# Editing an antibody Fv against a lipoyl-binding domain

The starting design is an antibody Fv that sits against the strands and loops of a lipoyl-binding domain-containing protein from an Actinomycetes bacterium. All structures here are predicted, and every binding outcome is computed from them rather than measured.

Target: MIEVFVPEMENEGQDVYIVDWFKEVGDSISEGDPLLEVMTDKANIEIPSPVTGTLTARNFEIDDRVTPGAALAAIEPA

Starting design: VH: EVQLVESGGGLVKPGGSLRLSCAASGFTFSSYHMHWVRQAPGKGLEWVSSITSSGRRAYYADSVKGRFTISRDNSGNSLFLQMNSLRVEDTAVYYCARENYVKTESKLIQYIYNWGQGTLVTVSS VL: QSVLTQTPSASGTPGQRVTISCSGSRSNFGGDSLYWFQQFPGAAPQLLIYRGDERPSGVPARFSGSKSDTSASLAISGLRSEDEAHYYCAAKERRSRRHVFGGGTKVTVL

Computed backbone of the complex, before any changes:
Amino acid sequence: MIEVFVPEMENEGQDVYIVDWFKEVGDSISEGDPLLEVMTDKANIEIPSPVTGTLTARNFEIDDRVTPGAALAAIEPA
Amino acid sequence: EVQLVESGGGLVKPGGSLRLSCAASGFTFSSYHMHWVRQAPGKGLEWVSSITSSGRRAYYADSVKGRFTISRDNSGNSLFLQMNSLRVEDTAVYYCARENYVKTESKLIQYIYNWGQGTLVTVSS
Amino acid sequence: QSVLTQTPSASGTPGQRVTISCSGSRSNFGGDSLYWFQQFPGAAPQLLIYRGDERPSGVPARFSGSKSDTSASLAISGLRSEDEAHYYCAAKERRSRRHVFGGGTKVTVL
């Protein structure tokens, strides 16, 4: 199981909110494919999957504020 | 000041097609989710479609799925609605609208705030 | 079908208080998602209240909102002839990412 996080450059004490999910739990995803979009204080950014595998958990709903340091998602590597 | 200007409305026969455009100015267009909302003559407001700020995801009312396609050109500050297989019940004023947001301690709160003047689509034989 | 239910009309004389109700389900409409529009004949809607009870800049204090888990009210105190319009409640459905509208209430000033 591999967890997905907000990139550290974008997570410097900023408020982060889920804007959209591009995959549903159970979907296959390839490394580098966009997994979700978040809003930071500076910009909306897309967060890619770090591995090829299956999305097993989405830890926040659309519009939720992300808890600082929390994992956004979990992926089971193929 | 935020301005949204719709165009492309007109008279079309059932089964026909129209493409609506919305020109945006006065804000960073690429930072906002955008919507089409329609209002049949003498009736209430009906949400039709939305598109995310990046244009990657689009959402549709059940009544228009498979017939309408929303799109955007962020470099040209433009929102579009391609309407195919038009029906008499699609007759309405179509509004381009911008979604605003408020950040709270727990979530984003989103609401439609800015509206264009609307463009009339009439579907009639 | 509309998820939000409004009565179709309300009326009052100048100076009176008029209250408009909006009801819906608790599932995706709770919290701060509710907002209200005013629409004059021939014009686009204009935001009147958001987050259930907050007024944008420029909206008179005689407009006020309140809400509970499944319902909301818009009150117009000190009713004026220029308040004659249609009023819509609206909400964002959290799970579907749709905005839904009530059927609207026509306010008539007698």

Binder residues are marked HC (heavy chain) or LC (light chain) and numbered sequentially along each chain. Unmarked residues belong to the target.

CDR-H3 lies across Tyr17 and Met39 and pairs its backbone with Asp63 and Arg65. CDR-H2 meets Asp20, Phe22, Pro34, Asn44 and Glu46, while CDR-L3 reaches Val19, Ile62 and Asp63. Each candidate is made from the best design so far, called the parent.

## HC Lys107 to His and Leu108 to Asn

HC Lys107 grazes Tyr17 and the Asp63 loop. HC Leu108 rests against Tyr17, Met39 and Asp63. Predicted affinity falls sharply with these edits. HC Asn108 keeps the backbone bond to Asp63 but loses packing against Met39 and Asp63, suggesting that an amide covers this partly hydrophobic patch poorly.

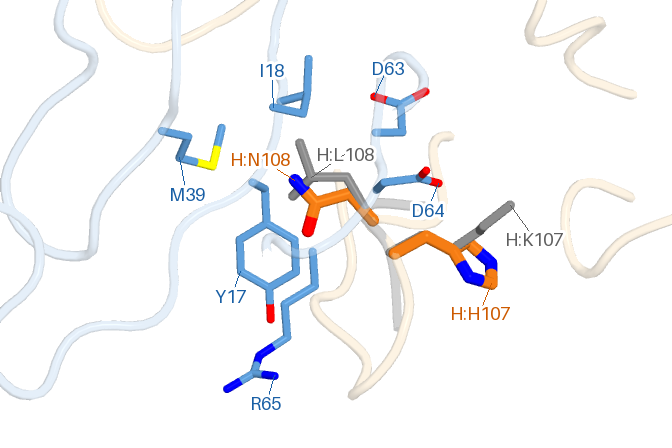
HC Leu108 to Asn and Lys107 to His near Tyr17, Met39 and Asp63, with old side chains gray, new ones orange and target residues blue. In every panel, a dashed line is a polar contact in that particular model; some don't hold up in repeat predictions, and the text doesn't count them.

## HC Tyr59 to Glu and Ser106 to Glu

HC Tyr59 hydrogen-bonds to Asp20, and HC Ser106 pairs backbones with Arg65. Under these edits, the modelled interface is about as strong, and the parent stays. The Asp20 bond disappears, while the Arg65 bond survives, probably because it needs no particular side chain.

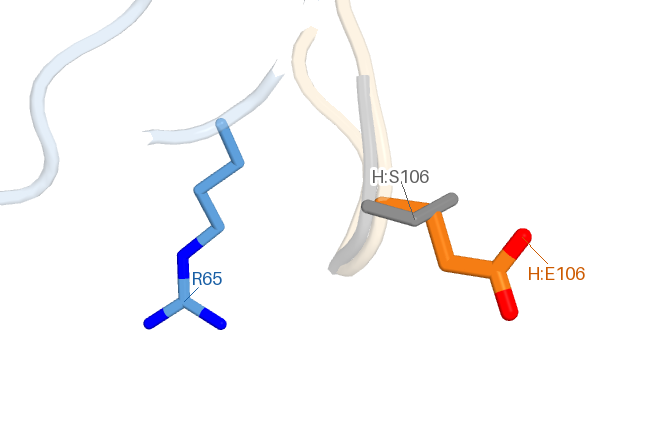
HC Ser106 to Glu beside Arg65.

## HC Arg57 to Trp and Tyr101 to Trp

HC Arg57 touches Phe22 and bonds to the Trp21 backbone, while HC Tyr101 lies against Met39. Compared with the parent, the pair is predicted to reduce affinity greatly. No reliable placement emerges, so crowding by the larger rings is only a possibility.

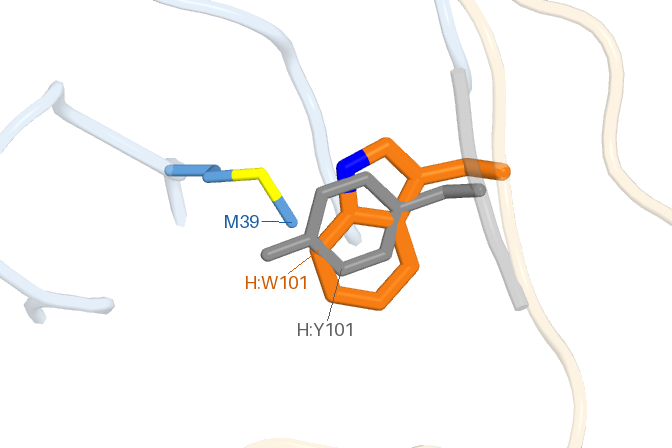
HC Tyr101 to Trp near Met39, with the candidate laid onto the parent's pose.

## HC Ser53 to Met, Tyr101 to Trp, Thr104 to Val and Glu105 to Asp

In order, the original residues bond to Asn44, lean on Met39, make a backbone bond to Tyr17 and brush Arg65. This candidate is expected to lose much of its affinity. Its position on the target is uncertain, and the recurring HC Trp101 is only one suspect.

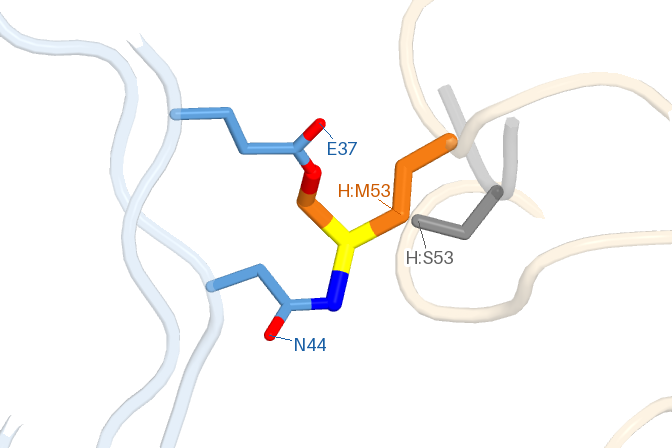
HC Ser53 to Met near Glu37 and Asn44.

## HC Tyr101 to Leu and Ser106 to Asp

HC Tyr101 covers Met39, and HC Ser106 bonds to the Arg65 backbone. With these edits, predicted binding weakens. Both contacts persist and others appear nearby, so the contacts do not explain the loss.

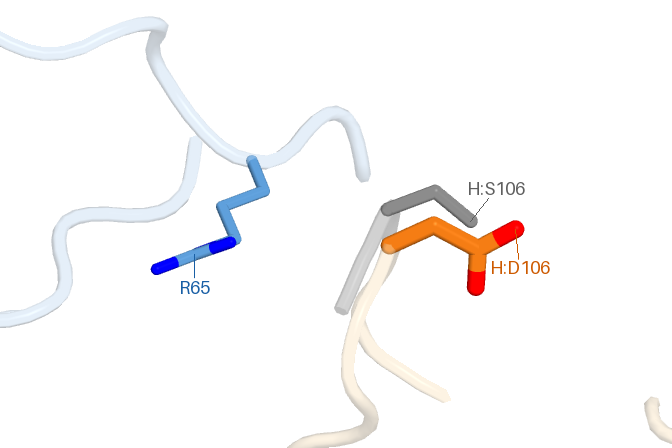
HC Ser106 to Asp beside Arg65.

## HC Arg56 to Thr and Glu105 to Asp

HC Arg56 spans Phe22 and Pro34 and forms a salt bridge with Glu46. HC Glu105 skims Arg65. Once the edits are introduced, the computed interaction is little changed, and the parent stays. HC Thr56 and HC Ser54 hydrogen-bond to Glu46, perhaps offsetting the lost bridge, and HC Asp105 gains a backbone bond to Arg65.

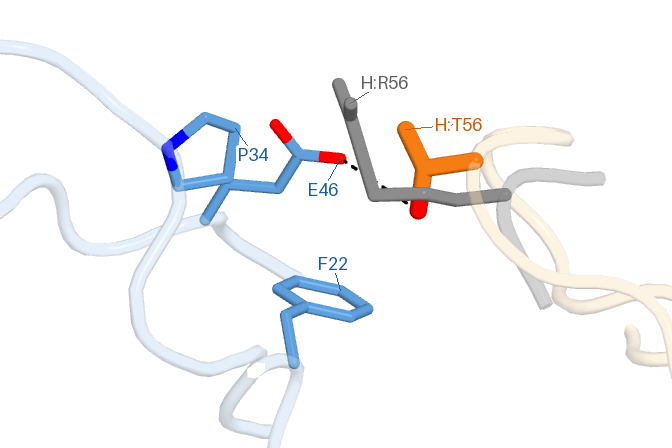
HC Arg56 to Thr near Phe22, Pro34 and Glu46.

## HC Ser106 to Lys and LC Arg97 to Thr

HC Ser106 pairs with Arg65. LC Arg97 bonds to the Val19 backbone, touches Ile62 and forms a salt bridge with Asp63. Predicted affinity is roughly maintained, and neither edit is kept. The Arg65 pairing remains, while LC Thr97 simply rests on Asp20. A new bridge from LC Arg95 to Glu61 may compensate.

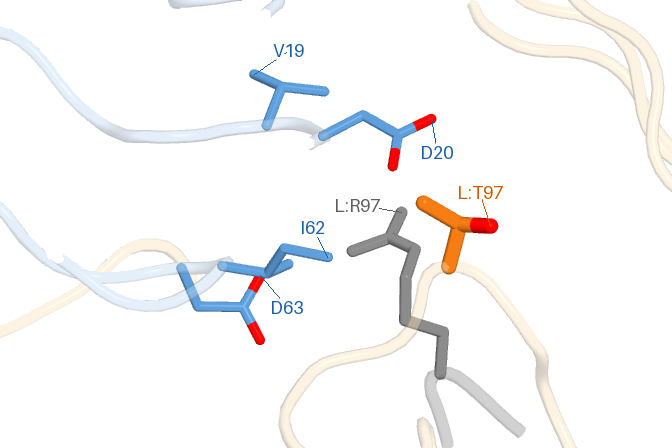
LC Arg97 to Thr among Val19, Asp20, Ile62 and Asp63.

## HC Thr104 to Ile and LC Arg94 to Tyr

HC Thr104 makes a backbone bond to Tyr17, and LC Arg94 just reaches Ile62. Under these edits, the modelled interface becomes far weaker. Without a dependable structure, the contacts cannot say why.

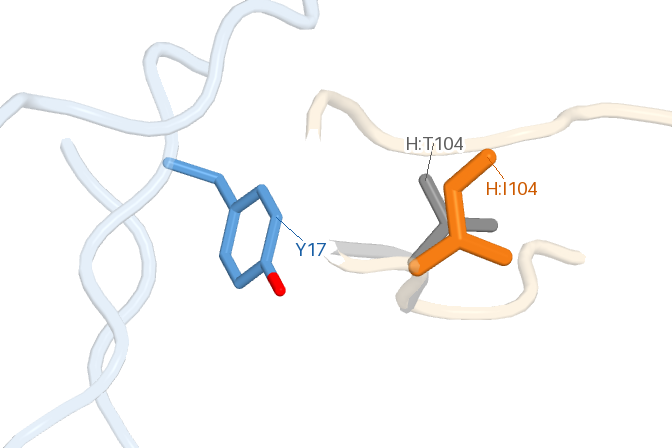
HC Thr104 to Ile beside Tyr17.

## HC Ser54 to Gly and LC Arg97 to Asn

HC Ser54 lightly contacts Glu37 and Glu46, while LC Arg97 engages Val19, Ile62 and Asp63. The pair is predicted to roughly preserve affinity, and the parent is retained. LC Asn97 bonds to the Val19 backbone and to Asp20, suggesting that a neutral amide can serve here.

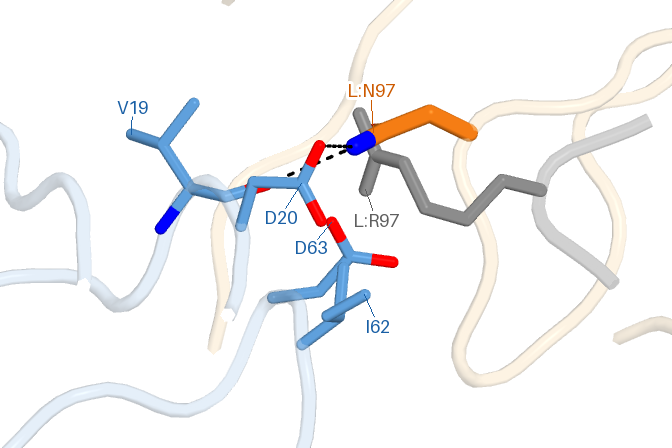
LC Arg97 to Asn among Val19, Asp20, Ile62 and Asp63.

## HC Arg56 to Met and Arg57 to Trp

Both arginines touch Phe22, with the first also bridging to Glu46 and the second bonding to the Trp21 backbone. This candidate is expected to lose affinity. HC Met56 lies against Glu46, and HC Trp57 covers Phe22 and Pro34. Nonpolar packing may fail to repay the lost polar bonds.

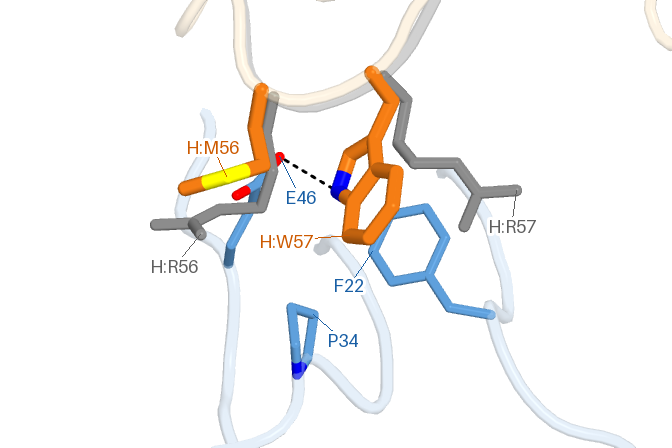
HC Arg57 to Trp and Arg56 to Met near Phe22, Pro34 and Glu46, with the parent laid onto the new pose.

## HC His33 to Ile, Arg56 to Ile and Leu108 to Lys, with LC Arg94 to Glu

HC His33 grazes Val19, and LC Arg94 grazes Ile62. HC Arg56 bridges to Glu46, and HC Leu108 covers Tyr17 and Met39. With these edits, predicted binding weakens greatly. No trustworthy arrangement results. Burying a charge at HC 108 is one plausible cost.

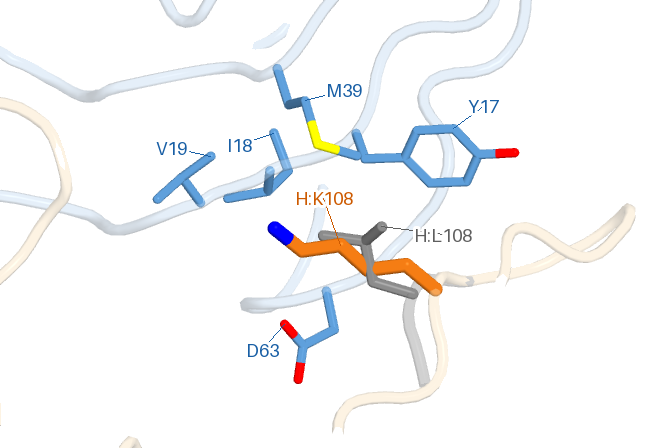
HC Leu108 to Lys near Tyr17, Met39 and Asp63.

## HC Ser31 to Tyr, Tyr59 to Lys, Ser106 to Gly and Lys107 to Asp

HC Ser31 and HC Lys107 lightly touch Asn44 and the Asp63 loop, respectively. HC Tyr59 bonds to Asp20, and HC Ser106 to Arg65. Once these edits are introduced, the computed interaction weakens severely. The complex is too uncertain to interpret, although glycine might loosen CDR-H3.

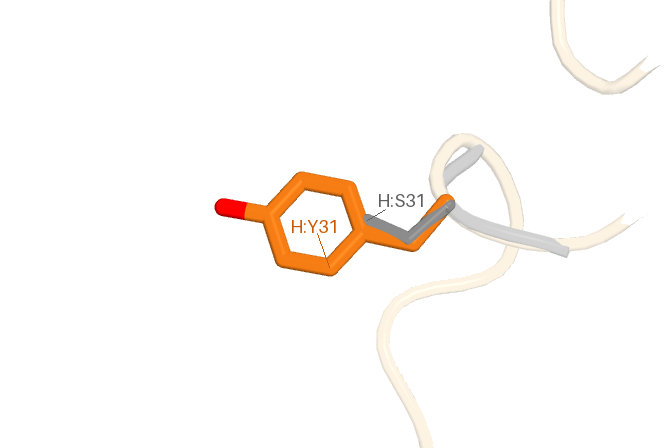
HC Ser31 to Tyr laid onto the parent's pose, with no target residue close enough to draw.

## HC Tyr101 to Gln and Lys103 to Leu

Both residues lie against Met39, and HC Lys103 also touches Tyr17 and forms a salt bridge with Asp41. Predicted affinity drops steeply. The binder cannot be placed reliably, but leucine cannot make that bridge, and losing the aromatic ring may add to the cost.

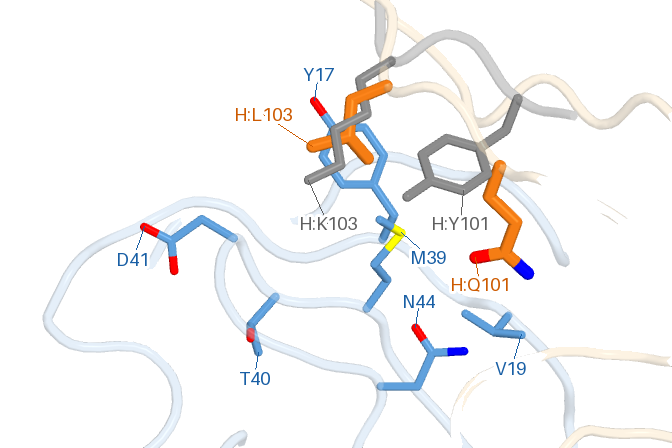
HC Lys103 to Leu and Tyr101 to Gln near Tyr17, Met39 and Asp41.

## HC Ser53 to Thr and Gln110 to Arg

HC Ser53 hydrogen-bonds to Asn44, and HC Gln110 to Asp63. Under these edits, the modelled interface becomes stronger, and the candidate becomes the parent. HC Thr53 bonds to Glu37, while salt bridges join HC Arg110 to Asp63 and LC Arg95 to Glu61. Positive charge probably suits this acidic loop, though either edit could be responsible.

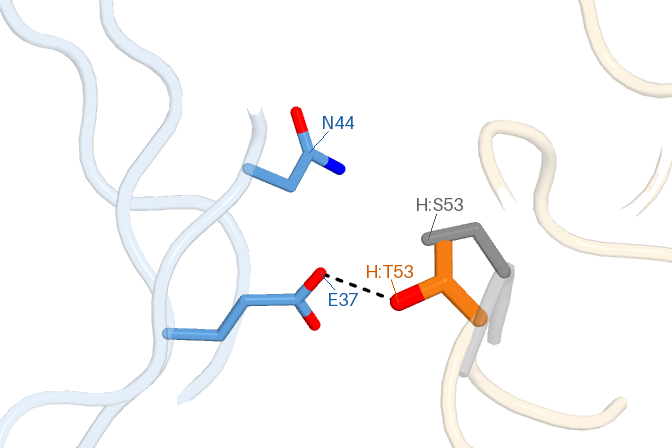
HC Ser53 to Thr near Glu37 and Asn44.

## HC His33 to Tyr and LC Arg97 to Gln

In the new parent, HC His33 rests on Val19, while LC Arg97 bridges to Asp20 and touches Ile62. The pair is predicted to enhance affinity, and both edits carry forward. HC Tyr33 keeps Val19 and adds packing and a hydrogen bond with Glu37. LC Gln97 bonds to Asp20 and the Val19 backbone. Both side chains may offer a better reach to polar partners.

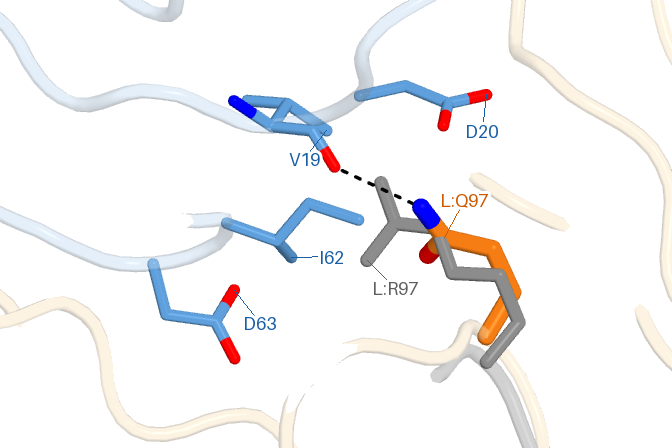
LC Arg97 to Gln among Val19, Asp20, Ile62 and Asp63.

## HC Ser54 to Lys, Arg56 to Thr and Arg57 to Gly, with LC Arg95 to Asn

HC Ser54 and HC Arg56 engage Glu46, both HC arginines touch Phe22, and LC Arg95 bridges to Glu61. This candidate is expected to gain affinity, and it replaces the parent. HC Thr56 covers Phe22 and Pro34 and bonds to Glu46, which HC Lys54 also touches. HC Gly57 makes little contact, and LC Asn95 meets Glu61 and bonds to the Ile62 backbone. HC Thr52 and HC Tyr59 now press against Asp20, suggesting that less bulk lets CDR-H2 settle closer.

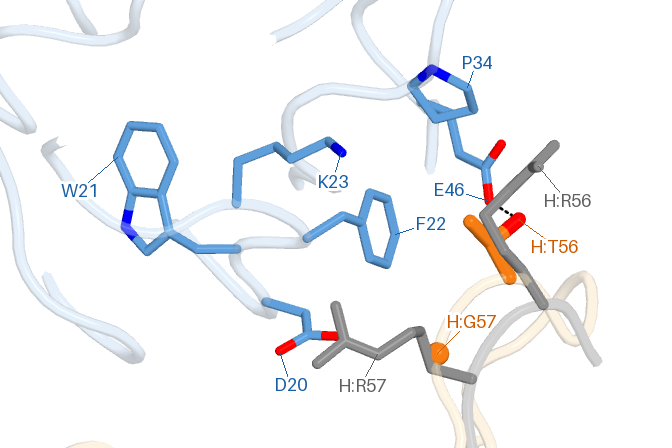
HC Arg56 to Thr and Arg57 to Gly near Asp20, Phe22, Pro34 and Glu46.

## The resulting design

The last candidate, which accumulates the edits of the last three, is the best overall. Its interface is confidently modelled, and its predicted binding is far better than that of the start.

Final design: VH: EVQLVESGGGLVKPGGSLRLSCAASGFTFSSYYMHWVRQAPGKGLEWVSSITTKGTGAYYADSVKGRFTISRDNSGNSLFLQMNSLRVEDTAVYYCARENYVKTESKLIRYIYNWGQGTLVTVSS VL: QSVLTQTPSASGTPGQRVTISCSGSRSNFGGDSLYWFQQFPGAAPQLLIYRGDERPSGVPARFSGSKSDTSASLAISGLRSEDEAHYYCAAKERNSQRHVFGGGTKVTVL

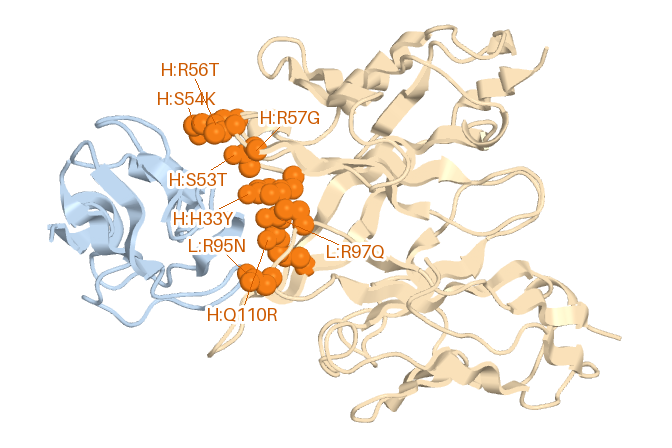
The whole final complex, with the target pale blue, the binder pale orange and side chains that differ from the start as orange spheres.

## What the target wants from a binder

The predictions favor keeping HC Tyr101, HC Lys103 and HC Leu108 over the Tyr17 and Met39 patch, where they supply a ring, a long chain whose charge reaches Asp41, and a hydrophobic branch. HC 106 bonds through its backbone and appears to accept either charge.

Around that core, they favor partners for the target's acids: positive HC Arg110 for Asp63, and hydroxyls from HC Tyr33 and HC Thr53 for Glu37 and from HC Thr56 for Glu46, flanked by HC Lys54 and a small HC Gly57. Neutral amides fit at LC 95 and LC 97, while LC Lys92 and LC Arg94 bridge to Asp63 and Glu61.

The predictions disfavor candidates with polar residues at HC 108, nonpolar ones at HC 56 or HC 104, tryptophan at HC 57, or replacements of HC Tyr101, HC Lys107 or LC Arg94. Because every edit comes with others, each preference is an inference from combinations.